User: Which surface of the target does the binder cover?

Advisor: The target is a DUF2173 family protein from an unclassified Guyparkeria, possibly just one domain of it. The binder, a nanobody, covers its N-terminal stretch and part of a helix near the C-terminus. All structures and effects on binding described here are computed predictions, not measurements.

User: Here are the sequences, numbered sequentially along each chain rather than by an antibody scheme.

Target: MSDLKTLSSMPGTVAAFQFDEEGRFEDAVITDDVVIDRDTLDLLGHLCVANMAIGAMQARGWEGMSDVKGFYPVQGFTFVGLDWSAVSRGHQGVVLSNDKADFDAAYKALAG

Starting nanobody: EVQLVESGGGLVQAGGSLRLSCVASGISLKNSGLAWYRQPPGNERDWVATIKDDNTIYADSVKGRFTVSRDNAKNTLYLQMNSLEPEDTATYYCWDNKYDIWGQGTLVTVSS

Modelled complex:
């Protein structure tokens, strides 16, 4: 897992957070608490776990149907909203401002 | 005037080492999140590493080979690059999160 203070220094980051296997909130560094708070990060943690489970099932299906490897295991996902986005890998995520974010850097920094 | 100036780039054979420096003027690096990025020829800028309060995160492609550090007394960010490979060829830039400023870059060429 990457250091949350260091993750929060990535471009456009408003929060870096960590959650358990069920998606329950564990810890965060929040740089803009007007945008996001701990209750929202707990909901987002649960969303992250649910999306990874669905994505894993889909990725296995795609490999089976296509006979092409590389879809599974799912490494992470990016949820792009209108003004704000989230990137998650493993049990960590970052919430980003779309106008300042470097999505690729954020994804790589999460490393899983 | 606030400025970041990279230096230490050059031509090196595969397997070699280089140490890049990024000297700040007009600002203190002490409390900033600091990063190295690189732009390979003809490609988009890629994130390399970030440091905050002596905690570091690295892109997978450089982990174990590159080390980021800083010297607050010299107001300088460093990138020690070991076991260099031809795919490390790029212009390397430093970035300060707090002031959202970039250096002009220093070119690293790794020959096979």
């Amino acid at each position: 897992m990457s250091d949350l203070k260091t993750l929060s220094s990535m471009p456009g980051t408003v929060a870096a957070f960590q959650f358990d296997e069920e998606g329950r909130f564990e810890d965060a560094v929040i740089t803009d608490d007007v945008v996001i708070d701990r209750d929202t990060l707990d909901l987002l943690g649960h969303l992250c776990v649910a999306n990874m489970a669905i994505g894993a099932m889909q990725a296995r299906g795609w490999e089976g149907m296509s006979d092409v490897k590389g879809f599974y295991p799912v490494q992470g996902f990016t949820f792009v909203g209108l003004d704000w986005s989230a990137v998650s890998r493993g049990h960590q995520g970052v919430v980003l401002s779309n106008d300042k974010a470097d999505f690729d850097a954020a994804y790589k920094a999460l490393a899983g | 005037e606030v400025q970041l100036v990279e230096s230490g780039g050059g031509l090196v054979q595969a397997g070699g080492s280089l140490r890049l420096s990024c000297v700040a003027s007009g600002i203190s690096l002490k409390n900033s999140g600091l990063a190295w990025y690189r732009q390979p020829p003809g490609n988009e800028r890629d994130w390399v590493a970030t440091i905050k309060d002596d905690n570091t995160i690295y892109a997978d492609s450089v982990k174990g080979r590159f080390t980021v550090s800083r010297d607050n007394a010299k107001n300088t960010l460093y990138l020690q690059m070991n076991s260099l490979e031809p795919e490390d060829t790029a212009t390397y830039y430093c970035w300060d999160n707090k002031y959202d400023i970039w250096g002009q870059g220093t070119l690293v060429t790794v020959s096979s």

What does the binder swap N55->R do in CDR2?

Advisor: It is computed to be unfavorable. N55 rests against the target's D3 and makes a backbone hydrogen bond to its T6. Arginine might seem a good partner for an aspartate, but the variant has no reliable pose, perhaps because the side chain is too long for this spot.

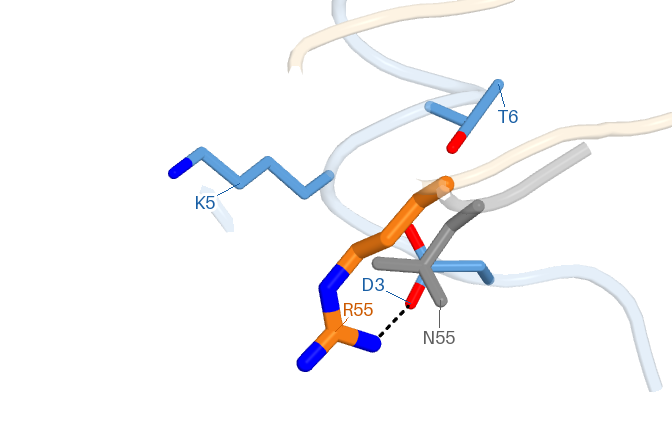
The N55->R swap near target D3, K5 and T6, with the old side chain gray, the new one orange and target residues blue. Dashes in these pictures mark polar contacts in a single prediction; some don't hold up in repeat predictions, and the text doesn't count them.

User: What about N97->D, in CDR3?

Advisor: The predicted effect is negative. N97 touches the target's S9 and hydrogen-bonds to its backbone, whereas the aspartate variant cannot be placed with confidence. Aspartate has nearly the same shape but lacks the amide's hydrogen-bond donor, which may be what that backbone needs.

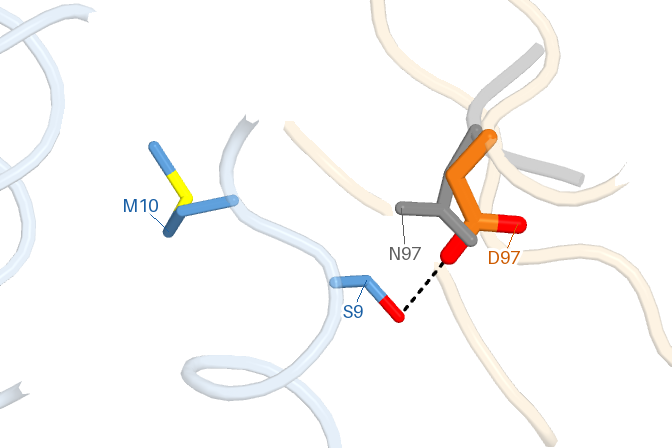
N97->D beside target S9 and M10.

User: How does T50->H fare in CDR2?

Advisor: It comes out behind in the prediction. T50 sits against the target's T6 and M10, and with histidine the binding mode becomes uncertain. A rigid, polar ring may fit poorly against those side chains.

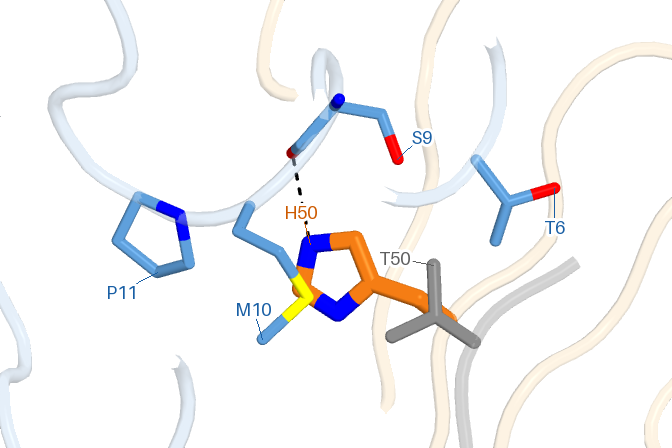
T50->H with target T6, S9, M10 and P11.

User: And N97->F?

Advisor: The modelled interface deteriorates, and no dependable pose emerges. Phenylalanine adds bulk and cannot replace asparagine's side-chain hydrogen bond to the backbone of target S9.

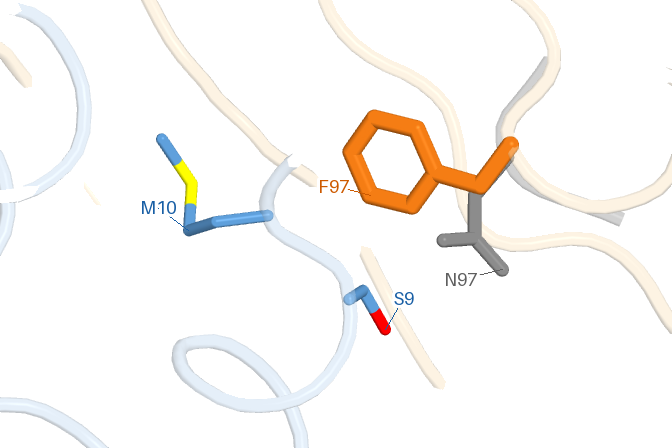
N97->F, overlaid on the earlier pose, near target S9 and M10.

User: What happens with I57->Y, in CDR2?

Advisor: This swap is computed to be unfavorable. I57 nestles among the target's S2, T6, L7 and A109, spanning the N-terminal stretch and the late helix. The tyrosine variant finds no clear placement, possibly because the ring is too large for that space.

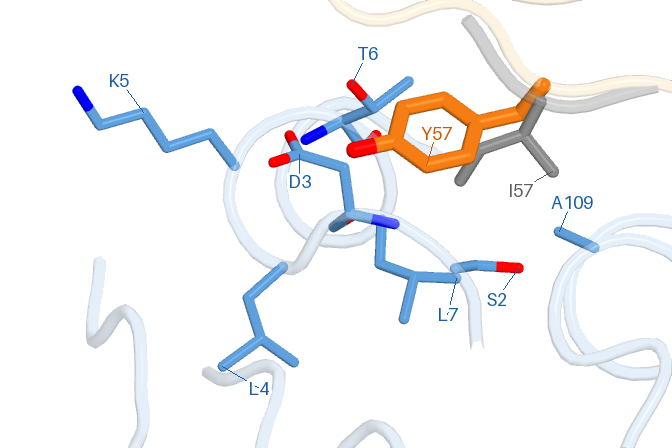
I57->Y, overlaid on the earlier pose, among target S2, T6, L7 and A109.

User: How does N97->L do?

Advisor: It falls behind in the prediction, with no trustworthy pose. Leucine is much closer to asparagine in size than phenylalanine is, but it also cannot hydrogen-bond to target S9. That suggests the polar group matters, beyond filling the space.

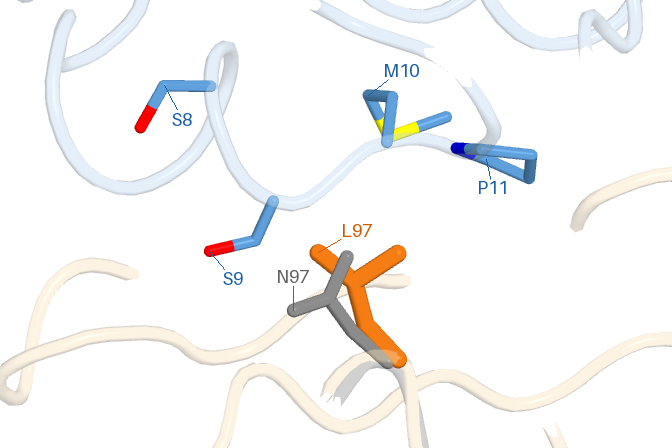
N97->L, overlaid on the earlier pose, near target S8 through P11.

User: And N97->K?

Advisor: Its predicted effect is negative, and the pose is again unresolved. Lysine can donate hydrogen bonds, but from the charged tip of a long chain. Taken together, the swaps here suggest that the backbone of target S9 is best met by a short, neutral amide.

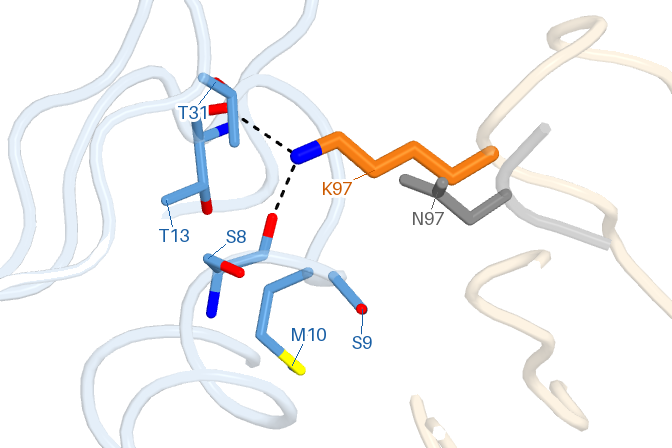
N97->K near target S8, S9, M10, T13 and T31.

User: What does N55->H give?

Advisor: The modelled interface deteriorates. The contacts with target D3 and T6 give way to an uncertain pose. Histidine and arginine are both larger than asparagine, so this part of the loop may need a compact residue.

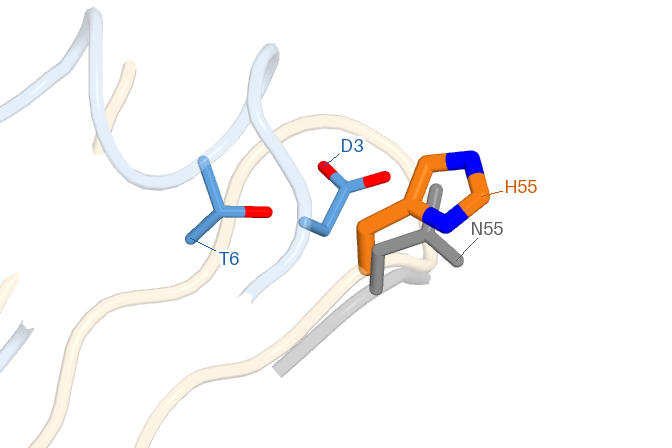
N55->H beside target D3 and T6.

User: What about I57->P?

Advisor: Proline comes out behind in the prediction, without a settled pose. It restricts the backbone and probably cannot reach across target S2, T6, L7 and A109 as isoleucine does. The starting design is still the running best.

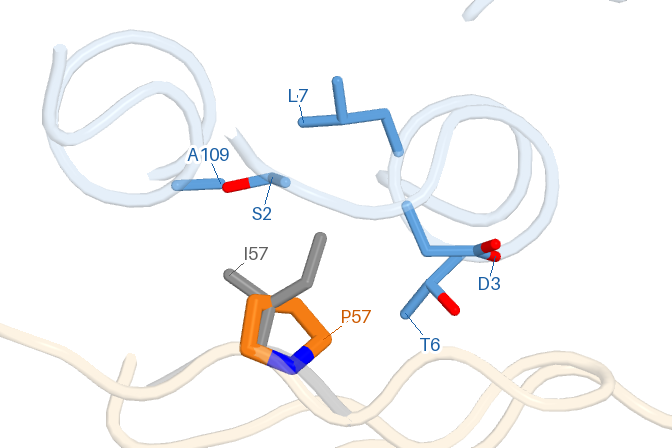
I57->P, overlaid on the earlier pose, with target S2, D3, T6, L7 and A109.

User: How does T50->M fare?

Advisor: The modelled interface improves. Methionine keeps threonine's contacts with target T6 and M10 and also reaches S9. Elsewhere, the binder's framework residue Y37 gains a hydrogen bond to target D102. A flexible, nonpolar chain plausibly molds to this surface where histidine's ring cannot. The swap is kept in the running best.

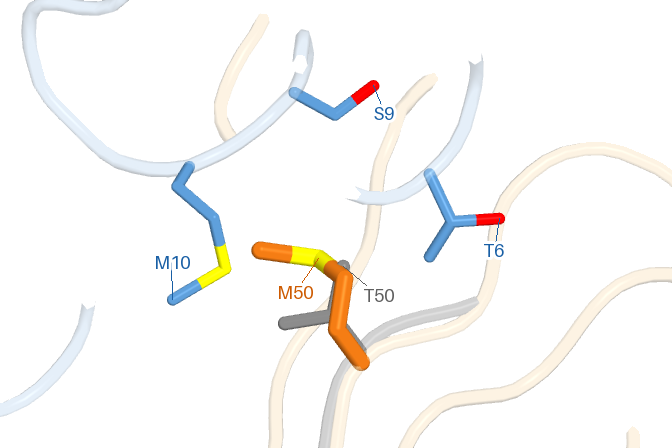
T50->M against target T6, S9 and M10.

User: On that design, what does K98->E do in CDR3?

Advisor: It is computed to be favorable and is carried forward. Neither lysine nor glutamate has a lasting contact with the target, so contacts do not explain the gain. Reversing the charge could alter longer-range electrostatics or the loop's shape, but that is conjecture.

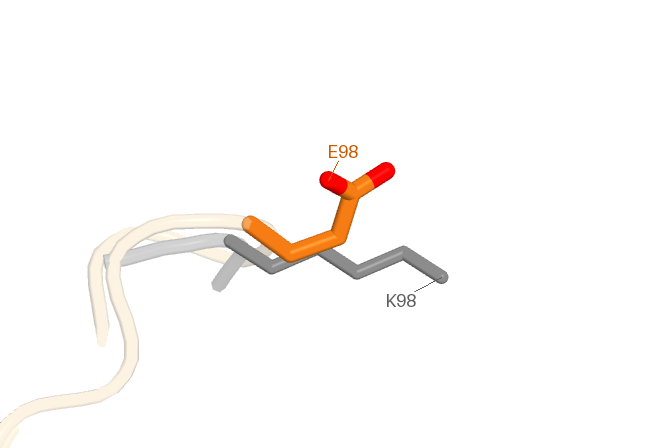
K98->E, with no target residue close enough to be drawn.

User: And I57->M?

Advisor: The predicted effect is strongly negative against the running best. Isoleucine's fit among target S2, T6, L7 and A109 is replaced by no convincing pose at all. Methionine is similarly nonpolar and similar in volume, but unbranched and more flexible, so shape seems to matter here.

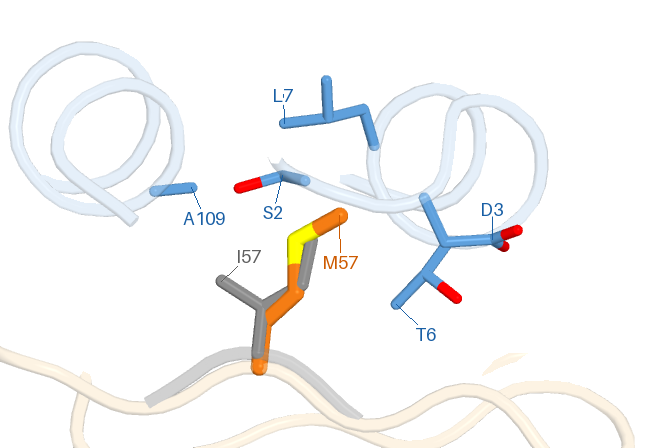
I57->M, overlaid on the earlier pose, near target S2, D3, T6, L7 and A109.

User: What comes of I51->E, in CDR2?

Advisor: It comes out ahead in the prediction and joins T50->M and K98->E in the running best. The old isoleucine and the new glutamate both only graze target T6, so the contacts leave the improvement unexplained.

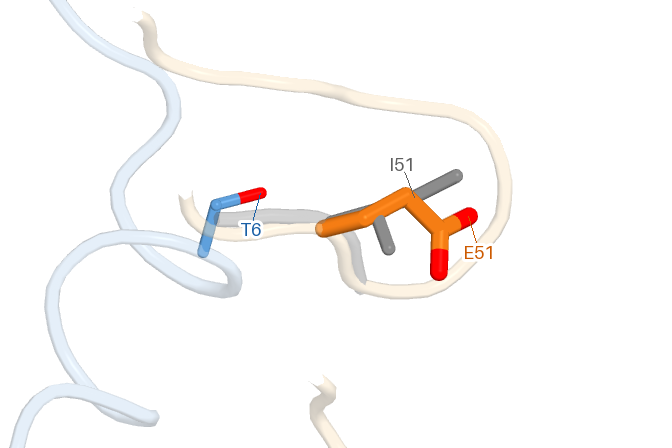
I51->E near target T6.

User: How about K52->V, next door?

Advisor: The modelled interface deteriorates sharply. K52 lies along the target's K5 and T6, and the valine variant has no reliable placement. Although the two lysines share a charge, the long hydrocarbon stem of K52 probably supplies packing that a short, branched side chain cannot.

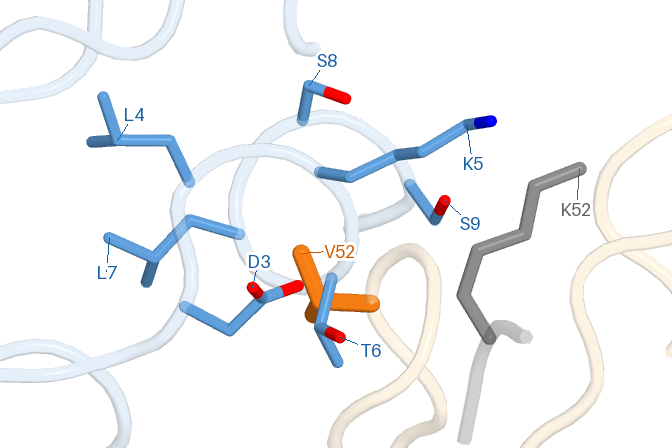
K52->V, overlaid on the earlier pose, along target D3 through S9.

User: What does the I57->V trial show?

Advisor: It lands far behind in the prediction. Valine still touches target S2, T6 and A109 but loses L7. It is only one carbon smaller than isoleucine, which suggests that reaching L7 matters. Alongside tyrosine, proline and methionine, it points to a site that is selective for both length and shape.

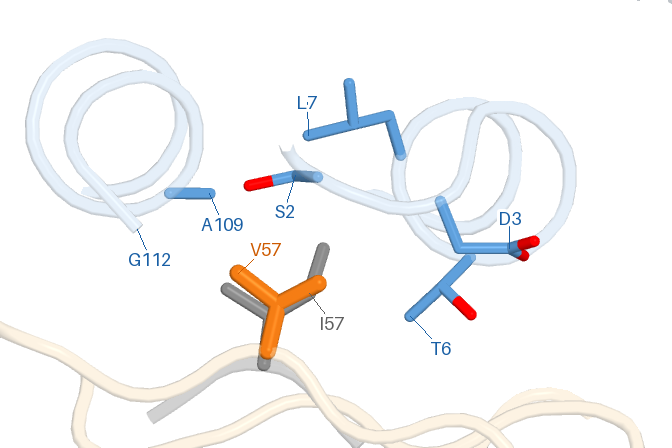
I57->V with target S2, D3, T6, L7, A109 and G112.

User: And D53->E, also in CDR2?

Advisor: That is computed to be highly unfavorable. In the running best, D53 rests against target K5 and forms a salt bridge with it. Glutamate keeps the charge, yet holds no stable contact with the target, and the binder shifts position. The extra carbon may put the carboxylate in the wrong place for that pairing.

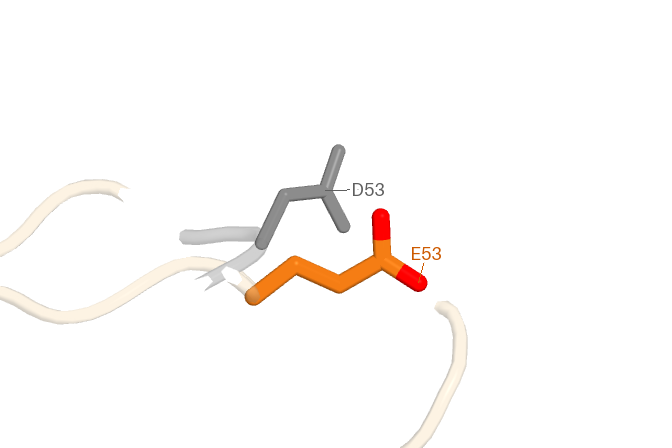
D53->E, with the old binder overlaid on the new pose and no target residue close enough to be drawn.

User: Which design is best overall?

Advisor: The one carrying T50->M/I51->E/K98->E. It comes out far ahead of the start in the prediction, and its interface is modelled with confidence.

Its sequence: EVQLVESGGGLVQAGGSLRLSCVASGISLKNSGLAWYRQPPGNERDWVAMEKDDNTIYADSVKGRFTVSRDNAKNTLYLQMNSLEPEDTATYYCWDNEYDIWGQGTLVTVSS

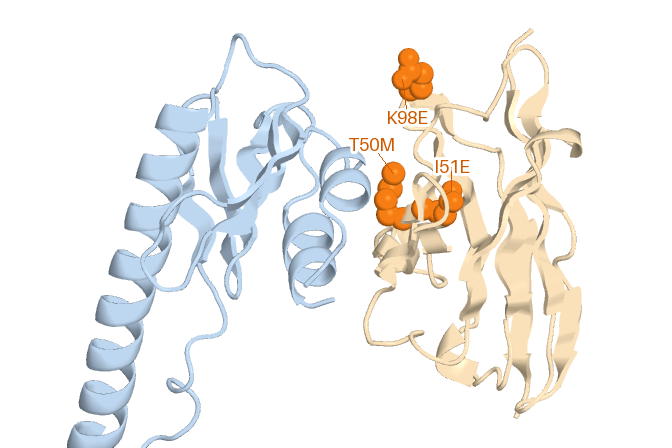
The whole final complex, with the target pale blue, the binder pale orange and the side chains that differ from the start as orange spheres.

User: So what does this target want from a binder?

Advisor: The predictions favor a close fit of CDR2 to the target's N-terminal stretch. That means a flexible, nonpolar methionine at binder position 50 against T6, S9 and M10, and isoleucine at 57 reaching L7 and A109. They also favor the long lysine at 52 along K5 and T6, the short aspartate at 53 paired with K5, and the compact asparagine at 55 by D3 and T6. In CDR3, they prefer asparagine at 97 for its hydrogen bond to the S9 backbone. Glutamates at 51 and 98 are computed to help, for reasons the contacts do not reveal.

Other binder residues complete the modelled interface, though no trial tests them. W47 covers target M10, A105, K108 and A109, and W95 meets P11. Y37 hydrogen-bonds to D102, and D46, which starts out near the like-charged target D104, forms a salt bridge with K108 in the final design.

The predictions argue against histidine at 50, valine at 52, larger residues at 55 and giving up the amide at 97. They also warn against assuming that a similar side chain is safe, since I57->V and D53->E each differ by a single carbon and each carry a large predicted cost.